Student: How does a small protein grip a site where an exposed strand, with backbone groups free to hydrogen-bond, lies beside a partly greasy helix? The target is an isochorismatase from Vallitalea, possibly just one domain of it.

Target: MKRAYLLIDYVYDFIDDQGVLSLGKRGQAIRPNILKVINDIKEKDETLYVCNDNHEKESYNYSPESKLFPLHCNKKGSKLAIDEELFSQIMPKRTYNISKVMYSSFNGTVLNLVLQQQGIRELVLMGVCTDICVLHTAIDAYNLGYEITVISDCCCGLTDEGHQFAINHFRNTLGANIITSKDI

Starting minibinder: MSEVEENLLLIRKVLLKLIASSSSSSSSSSSDFDEEDLDNLDITIEEDEDDDDDKYKFIATATDNGKVKAQLEFEMTKDGNNIDIYYYR

The predicted pose of the binder on its target:
């Protein structure tokens, strides 16, 4: 069975102290686990999909999200929250970057088509927020027929309660396998 | 085949699937849509003149008798290992 790893929204605006919608220390605390997993994906010769929010100023004001949040993940704000030189050292040979404008990494993107073309049947999810973009991506993956694994210590929720709700939902309702970065 | 060549082939296949998914909902049955219809599409992959030293930048366009049916922008590192795929719509 072929698997791919999705790193969802681990970007400047959600992670950096100066980011527009920063999770602060909680979002930063998972970075070492994410780095370990990225390197393990490389060593296993497996595939990484980096799925990042990437909003344009002109269109954002008409999005449903603009009713809840200010403009974010625009330009610098959409950049991966991992040092570029370090990422270039540890990134897998097969790395795909998918820009998105909705919570789910599938909505309005070519992600499903690329995954299907690659013969992928299992998705391993990590990123932020557990209870927002990771949740919405997992729900779409379930409805599209993917088997789902979530690396729980590579996810951070908007709140701790929201994180725990999403993890329970993945396990009990989506039938996902819940693991930690040590299990890779 | 090089990683760059594999990525170009991938993009071609994704472009064809974008068109197939949009056209397969015609009033005729979906079984009428076949590979010969896809083979009649003109696919061009053109390198953008604004390439920087670290990446190739491309625009992939599928046309049917001169009409654009689907388009993707993508860029990749010179070794083909890191690819960005942009689809607007």
């Amino acid at each position: 069975m072929k698997r791919a790893y999705l790193l969802i929204d681990y970007v400047y605006d959600f992670i950096d102290d100066q980011g527009v919608l920063s999770l602060g220390k909680r979002g930063q605390a998972i970075r070492p686990n994410i780095l370990k997993v990225i390197n393990d994906i490389k060593e296993k010769d497996e595939t990484l999909y980096v799925c990042n929010d990437n909003h344009e100023k002109e269109s954002y004001n008409y999005s449903p999200e603009s009713k809840l949040f200010p403009l974010h993940c625009n330009k610098k704000g959409s950049k991966l929250a991992i040092d570029e030189e370090l990422f270039s050292q540890i990134m897998p040979k097969r790395t795909y970057n998918i820009s998105k404008v909705m919570y789910s990494s599938f909505n309005g993107t070519v992600l499903n088509l690329v995954l299907q073309q690659q013969g992928i049947r299992e998705l391993v999810l990590m990123g932020v927020c557990t209870d927002i973009c990771v949740l919405h991506t997992a729900i779409d993956a379930y409805n599209l027929g993917y088997e789902i694994t979530v690396i729980s210590d590579c996810c951070c929720g908007l709140t701790d309660e929201g994180h725990q709700f999403a993890i329970n939902h993945f396990r009990n309702t989506l039938g996902a396998n819940i693991i930690t970065s040590k299990d890779i | 085949m090089s990683e760059v060549e594999e990525n170009l082939l991938l993009i071609r296949k994704v472009l064809l699937k974008l068109i197939a998914s949009s056209s397969s909902s015609s009033s005729s049955s979906s079984s009428d849509f076949d590979e010969e219809d896809l083979d009649n599409l003109d696919i061009t992959i053109e390198e953008d003149e604004d390439d920087d030293d670290d990446k190739y930048k491309f625009i992939a366009t599928a046309t049917d008798n001169g009409k654009v049916k689907a388009q993707l922008e993508f860029e990749m590192t010179k070794d083909g290992n890191n690819i960005d795929i942009y689809y607007y719509r």

Tutor: The starting design pairs its fourth strand with the target's strand at Thr95 and Asn97, and lays its first helix across Val110, Leu113, Val114 and Gln117. Nothing here is measured: the structures and all changes in binding are computed.

Student: The first round is Y87L. On the binder's fourth strand, Tyr87 rests against the target's Thr109 and Val110.

Tutor: That gives a predicted loss. Leucine reaches the same residues, so perhaps the broad ring covers them better.

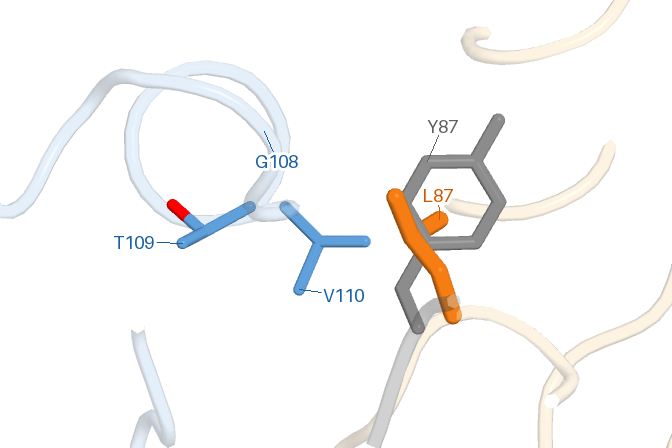
Y87L beside Gly108, Thr109 and Val110, with the old side chain gray, the new one orange and target residues blue. Each close-up shows one of several predicted models, with close polar atoms joined by dashes; the description keeps to bonds found in a majority of the models.

Student: What about L10T? The binder's helical Leu10 touches the target's Tyr96 and Gln117.

Tutor: It ranks lower. Threonine hydrogen-bonds to the target's Gln118 but gives up the leucine's contacts. A short polar side chain probably repays little of the lost burial, and threonine also suits helices less well.

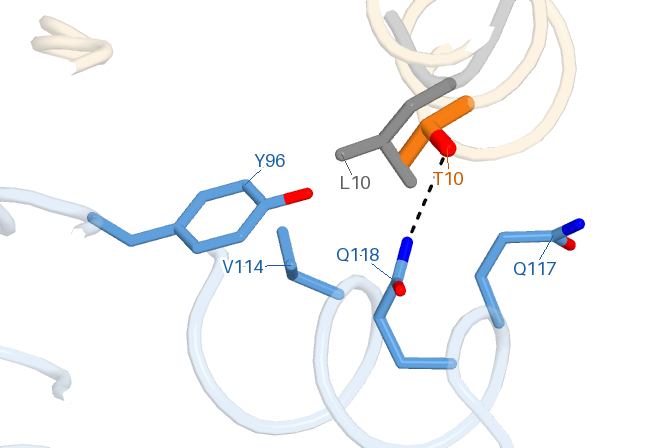
L10T with the target's Tyr96, Val114, Gln117 and Gln118.

Student: E3L changes Glu3, early in that helix, which lies against the target's Lys93.

Tutor: The modelled interaction gets stronger, and this becomes the incumbent, the design to beat. Leucine touches both Lys93 and Arg94 of the target. Those residues have long hydrocarbon stems beneath their charges, which may be what it exploits.

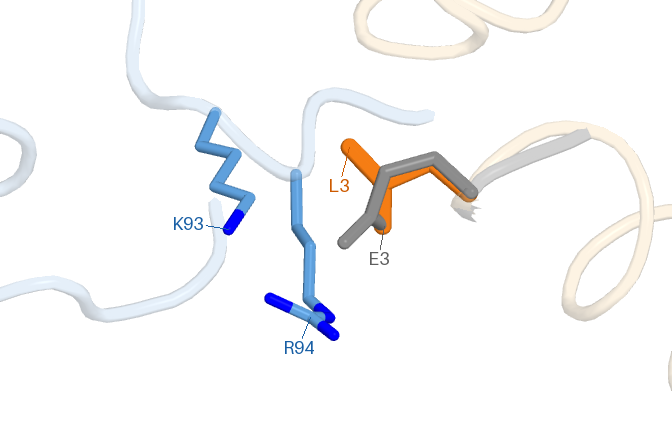
E3L with the target's Lys93 and Arg94.

Student: And I83W? The binder's Ile83 pairs through its backbone with the target's Thr95 and Asn97, and contacts Tyr96.

Tutor: A large predicted loss follows. The model cannot place this binder with confidence, so there are no new contacts to read. Tryptophan may be too bulky for the seam between the strands.

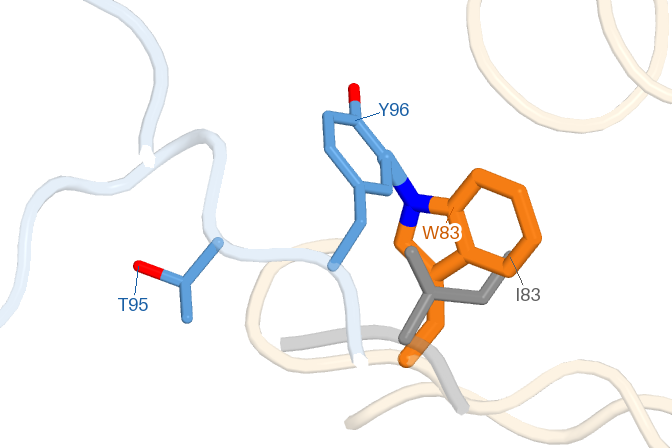
I83W with the target's Thr95 and Tyr96.

Student: Further along that strand comes I85L. Ile85 bonds backbone to backbone with the target's Asn97 and touches Ile98.

Tutor: The result is a poorer predicted binder. Leucine keeps those contacts and adds the target's Val110, so the contacts don't explain it. Isoleucine branches next to the backbone, a shape that favors strands and may matter here.

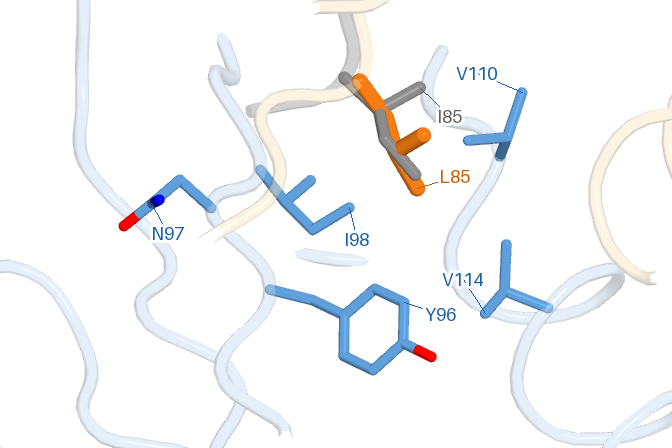
I85L with the target's Tyr96, Asn97, Ile98, Val110 and Val114.

Student: I83T returns to Ile83, with its strand pairing and its contact with the target's Tyr96.

Tutor: This is a predicted gain, and it joins E3L in the incumbent. Threonine keeps those interactions, while the binder's Asn7 now hydrogen-bonds to Tyr96 and its Leu10 reaches the target's Gln118. A smaller, still branched residue may let the helix settle closer, which would fit tryptophan's result.

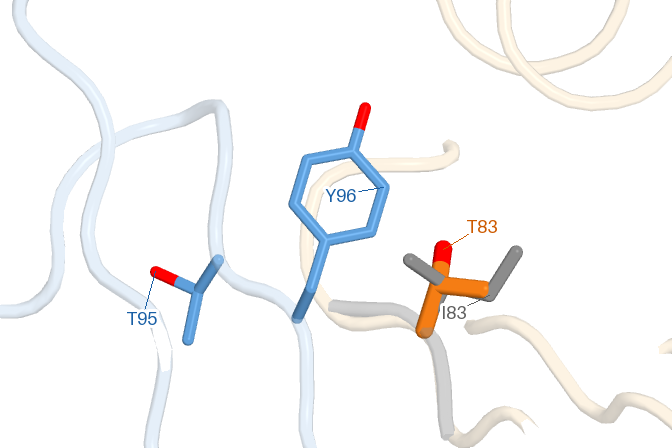
I83T with the target's Thr95 and Tyr96.

Student: Next door is D84S. The binder's Asp84 hydrogen-bonds to the target's Asn97 and leans on it.

Tutor: The ranking is about level, so the incumbent stays. Serine retains the hydrogen bond without the packing, suggesting that the negative charge is dispensable.

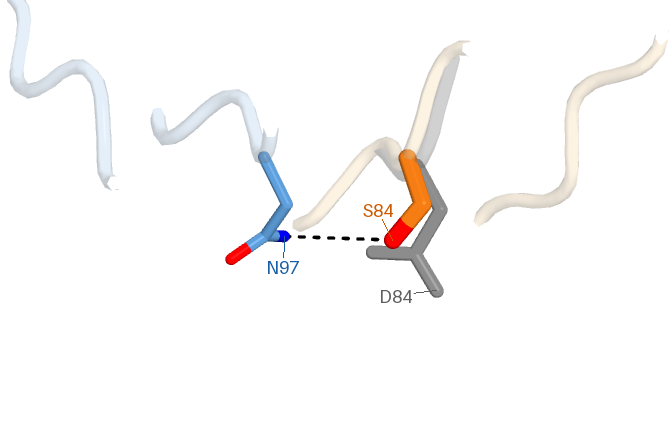
D84S with the target's Asn97.

Student: How does N82S fare? In the binder loop before that strand, Asn82 touches the target's Met91 and hydrogen-bonds to Asn97.

Tutor: It is less likely to bind, by the model. Serine still bonds to Asn97 but loses Met91, and the binder's Thr83 drops a backbone hydrogen bond to Asn97. Asparagine's extra reach probably helps seat the loop.

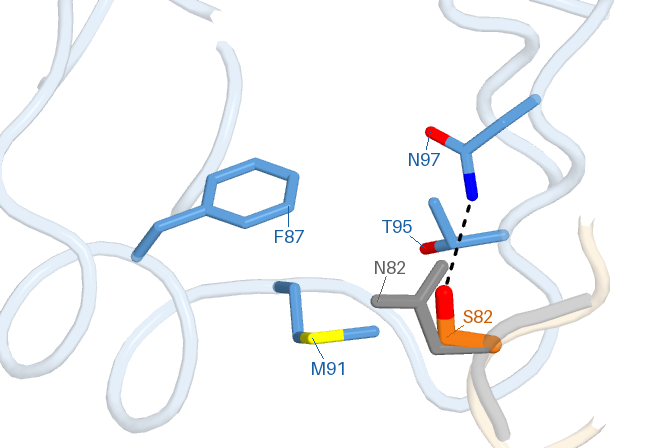
N82S with the target's Phe87, Met91, Thr95 and Asn97.

Student: N81T is in the same loop. Asn81 contacts the target's Lys93 and makes a backbone hydrogen bond with Thr95.

Tutor: It ranks higher and is carried forward with E3L and I83T. Threonine keeps Lys93 but loses the backbone bond. Meanwhile the binder's Ile85 gains the target's Tyr96 and Val114, and its Lys17 meets Gln117. A small shift may be trading hydrogen bonding for better nonpolar packing.

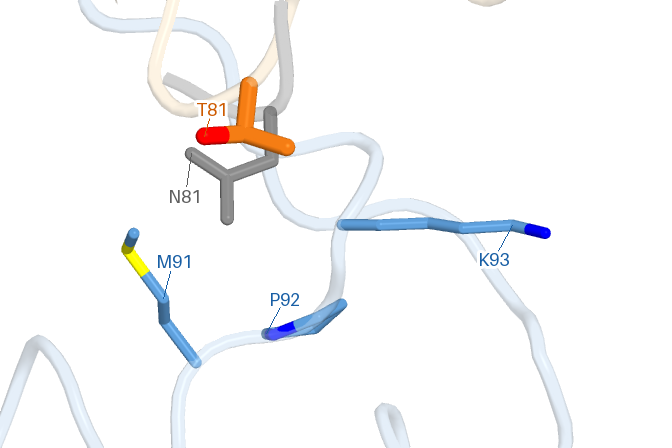
N81T with the target's Met91, Pro92 and Lys93.

Student: Then E6W, in the binder's helix, where Glu6 forms a salt bridge with the target's Arg94.

Tutor: The modelled interaction gets much weaker. Tryptophan only grazes the target's Tyr96 and Gln118, and the binder's Ile85 loses Val114. The ring apparently offers little in exchange for the charge pair.

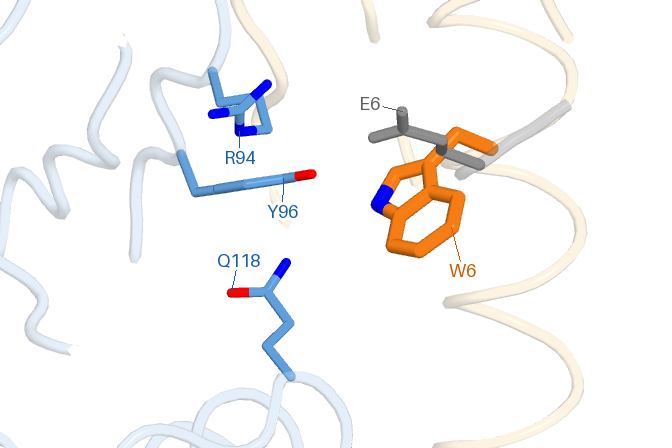
E6W with the target's Arg94, Tyr96 and Gln118.

Student: What does L72A do? Leu72, on the binder's third strand, touches the target's Val110.

Tutor: It makes a far poorer predicted binder. Alanine has no lasting contact with the target, and the binder's Ile85 again loses Val114. Removing the leucine probably leaves a gap in the nonpolar cluster around Val110.

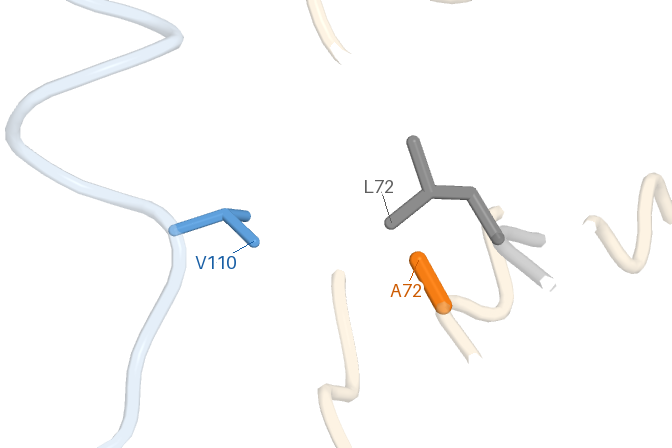
L72A with the target's Val110.

Student: D84T revisits the binder's Asp84, which now just hydrogen-bonds to the target's Asn97.

Tutor: The model predicts a loss. Threonine keeps the bond and adds packing against Asn97, but the binder's Ile85 loses Tyr96 and Val114. Since serine is tolerated, the extra methyl group may nudge the strand out of position.

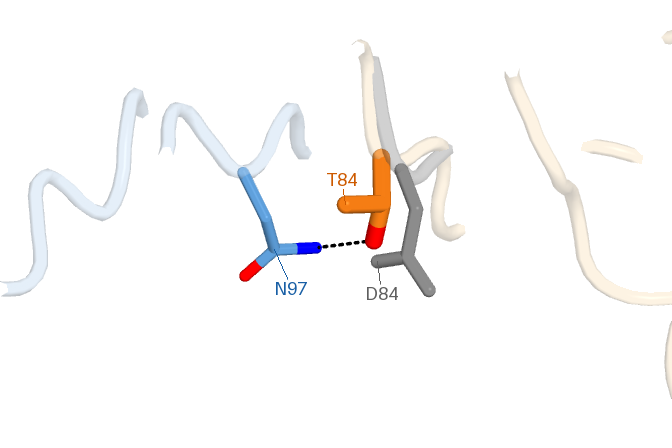
D84T with the target's Asn97.

Student: And L72I, again replacing the leucine that meets the target's Val110?

Tutor: That ranks lower. Isoleucine only brushes Val110, and the binder's Leu18 loses its contact there. Taken with alanine, this suggests that the position needs leucine's reach as well as its greasiness.

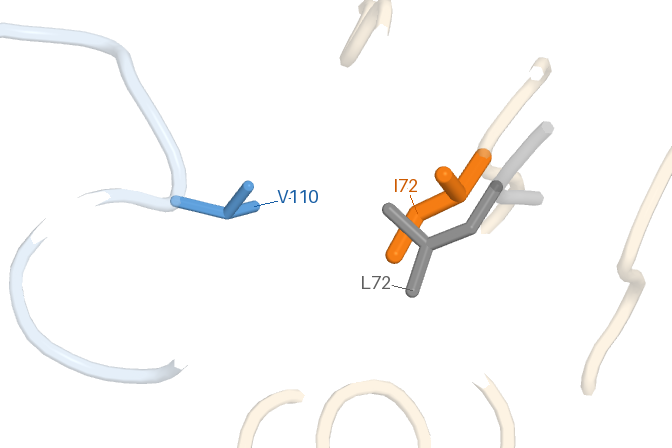
L72I with the target's Val110.

Student: E6K puts lysine in place of the glutamate paired with the target's Arg94.

Tutor: The predicted loss is large. Lysine finds no stable partner, and the binder's Leu3 loses Arg94 too. Like charges may repel, but neutral tryptophan also does badly, so the missing salt bridge is the likely common cause.

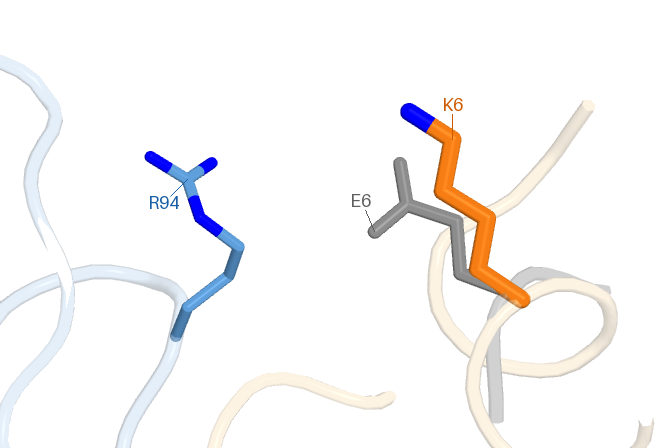
E6K with the target's Arg94.

Student: Consider I85Y. The binder's Ile85 now touches the target's Tyr96, Ile98 and Val114, besides pairing with Asn97.

Tutor: By the model, this is much less likely to bind. Tyrosine keeps all of those and adds the target's Val110, so the contacts alone give no explanation. The ring may crowd a space that suits a compact, branched side chain.

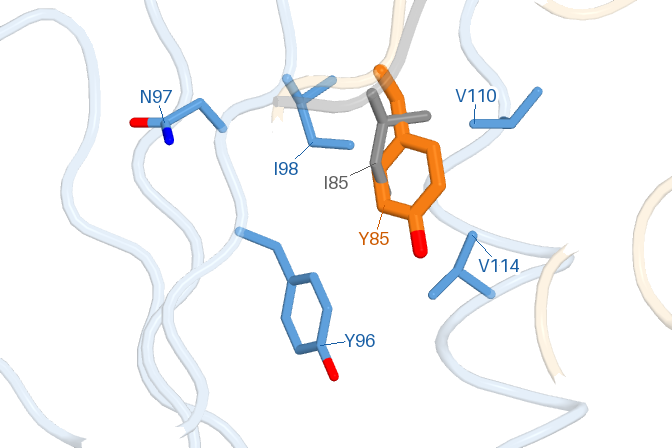
I85Y with the target's Tyr96, Asn97, Ile98, Val110 and Val114.

Student: What of I85L on the present incumbent, where Ile85 has those same contacts?

Tutor: It ranks far lower. Leucine keeps Asn97 and Ile98 and touches Val110, but loses Tyr96 and Val114. The drop exceeds the earlier one for this replacement, perhaps because isoleucine now has more packing to lose.

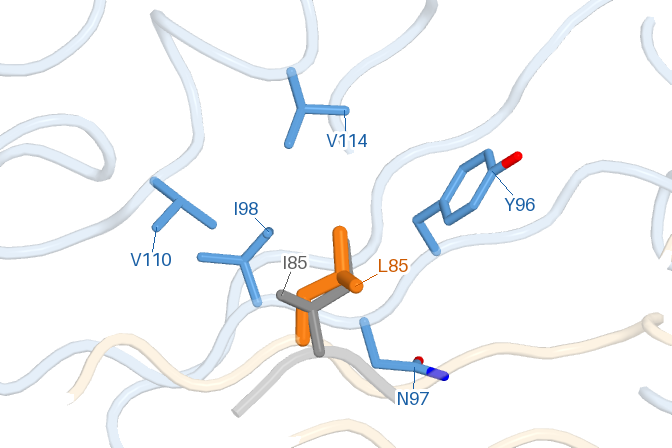
I85L on the later incumbent, with the target's Tyr96, Asn97, Ile98, Val110 and Val114.

Student: Which design comes out best overall?

Tutor: The one carrying E3L, I83T and N81T. It is a far better predicted binder than the start, and the model is confident of its interface.

Final design: MSLVEENLLLIRKVLLKLIASSSSSSSSSSSDFDEEDLDNLDITIEEDEDDDDDKYKFIATATDNGKVKAQLEFEMTKDGTNTDIYYYR

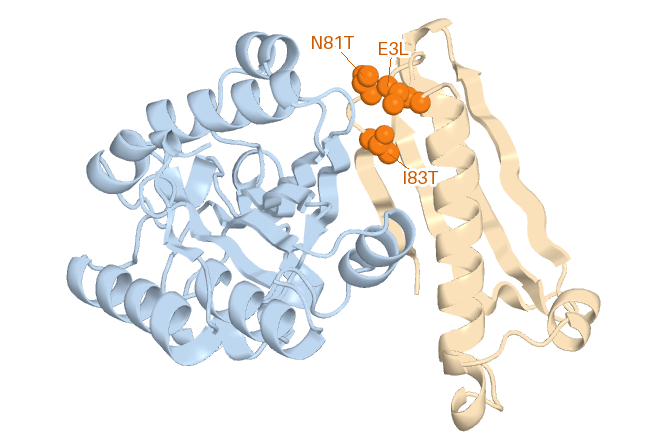
The final complex, with the target pale blue, the binder pale orange and side chains that differ from the start as orange spheres.

Student: So what does this target want from a binder?

Tutor: The predictions favor a strand paired with the target's Thr95 and Asn97, with compact, branched side chains: threonine at binder position 83 and isoleucine at 85. Between them, aspartate or serine serves at 84, and the loop before them does best with Thr81 and Asn82.

On the binder's helix, they favor Glu6 opposite the target's Arg94, Leu3 against Lys93 and Arg94, and Leu10 against Tyr96 and Val114. Around the target's Val110, they favor the binder's Leu72 and Tyr87.

They disfavor large rings at 83 or 85, leucine at 85, threonine at 84, loss of the acid at 6, and shorter side chains at 10, 72, 82 or 87. An added contact is no guarantee of a predicted gain, so watch what each replacement does to the packing of its neighbors.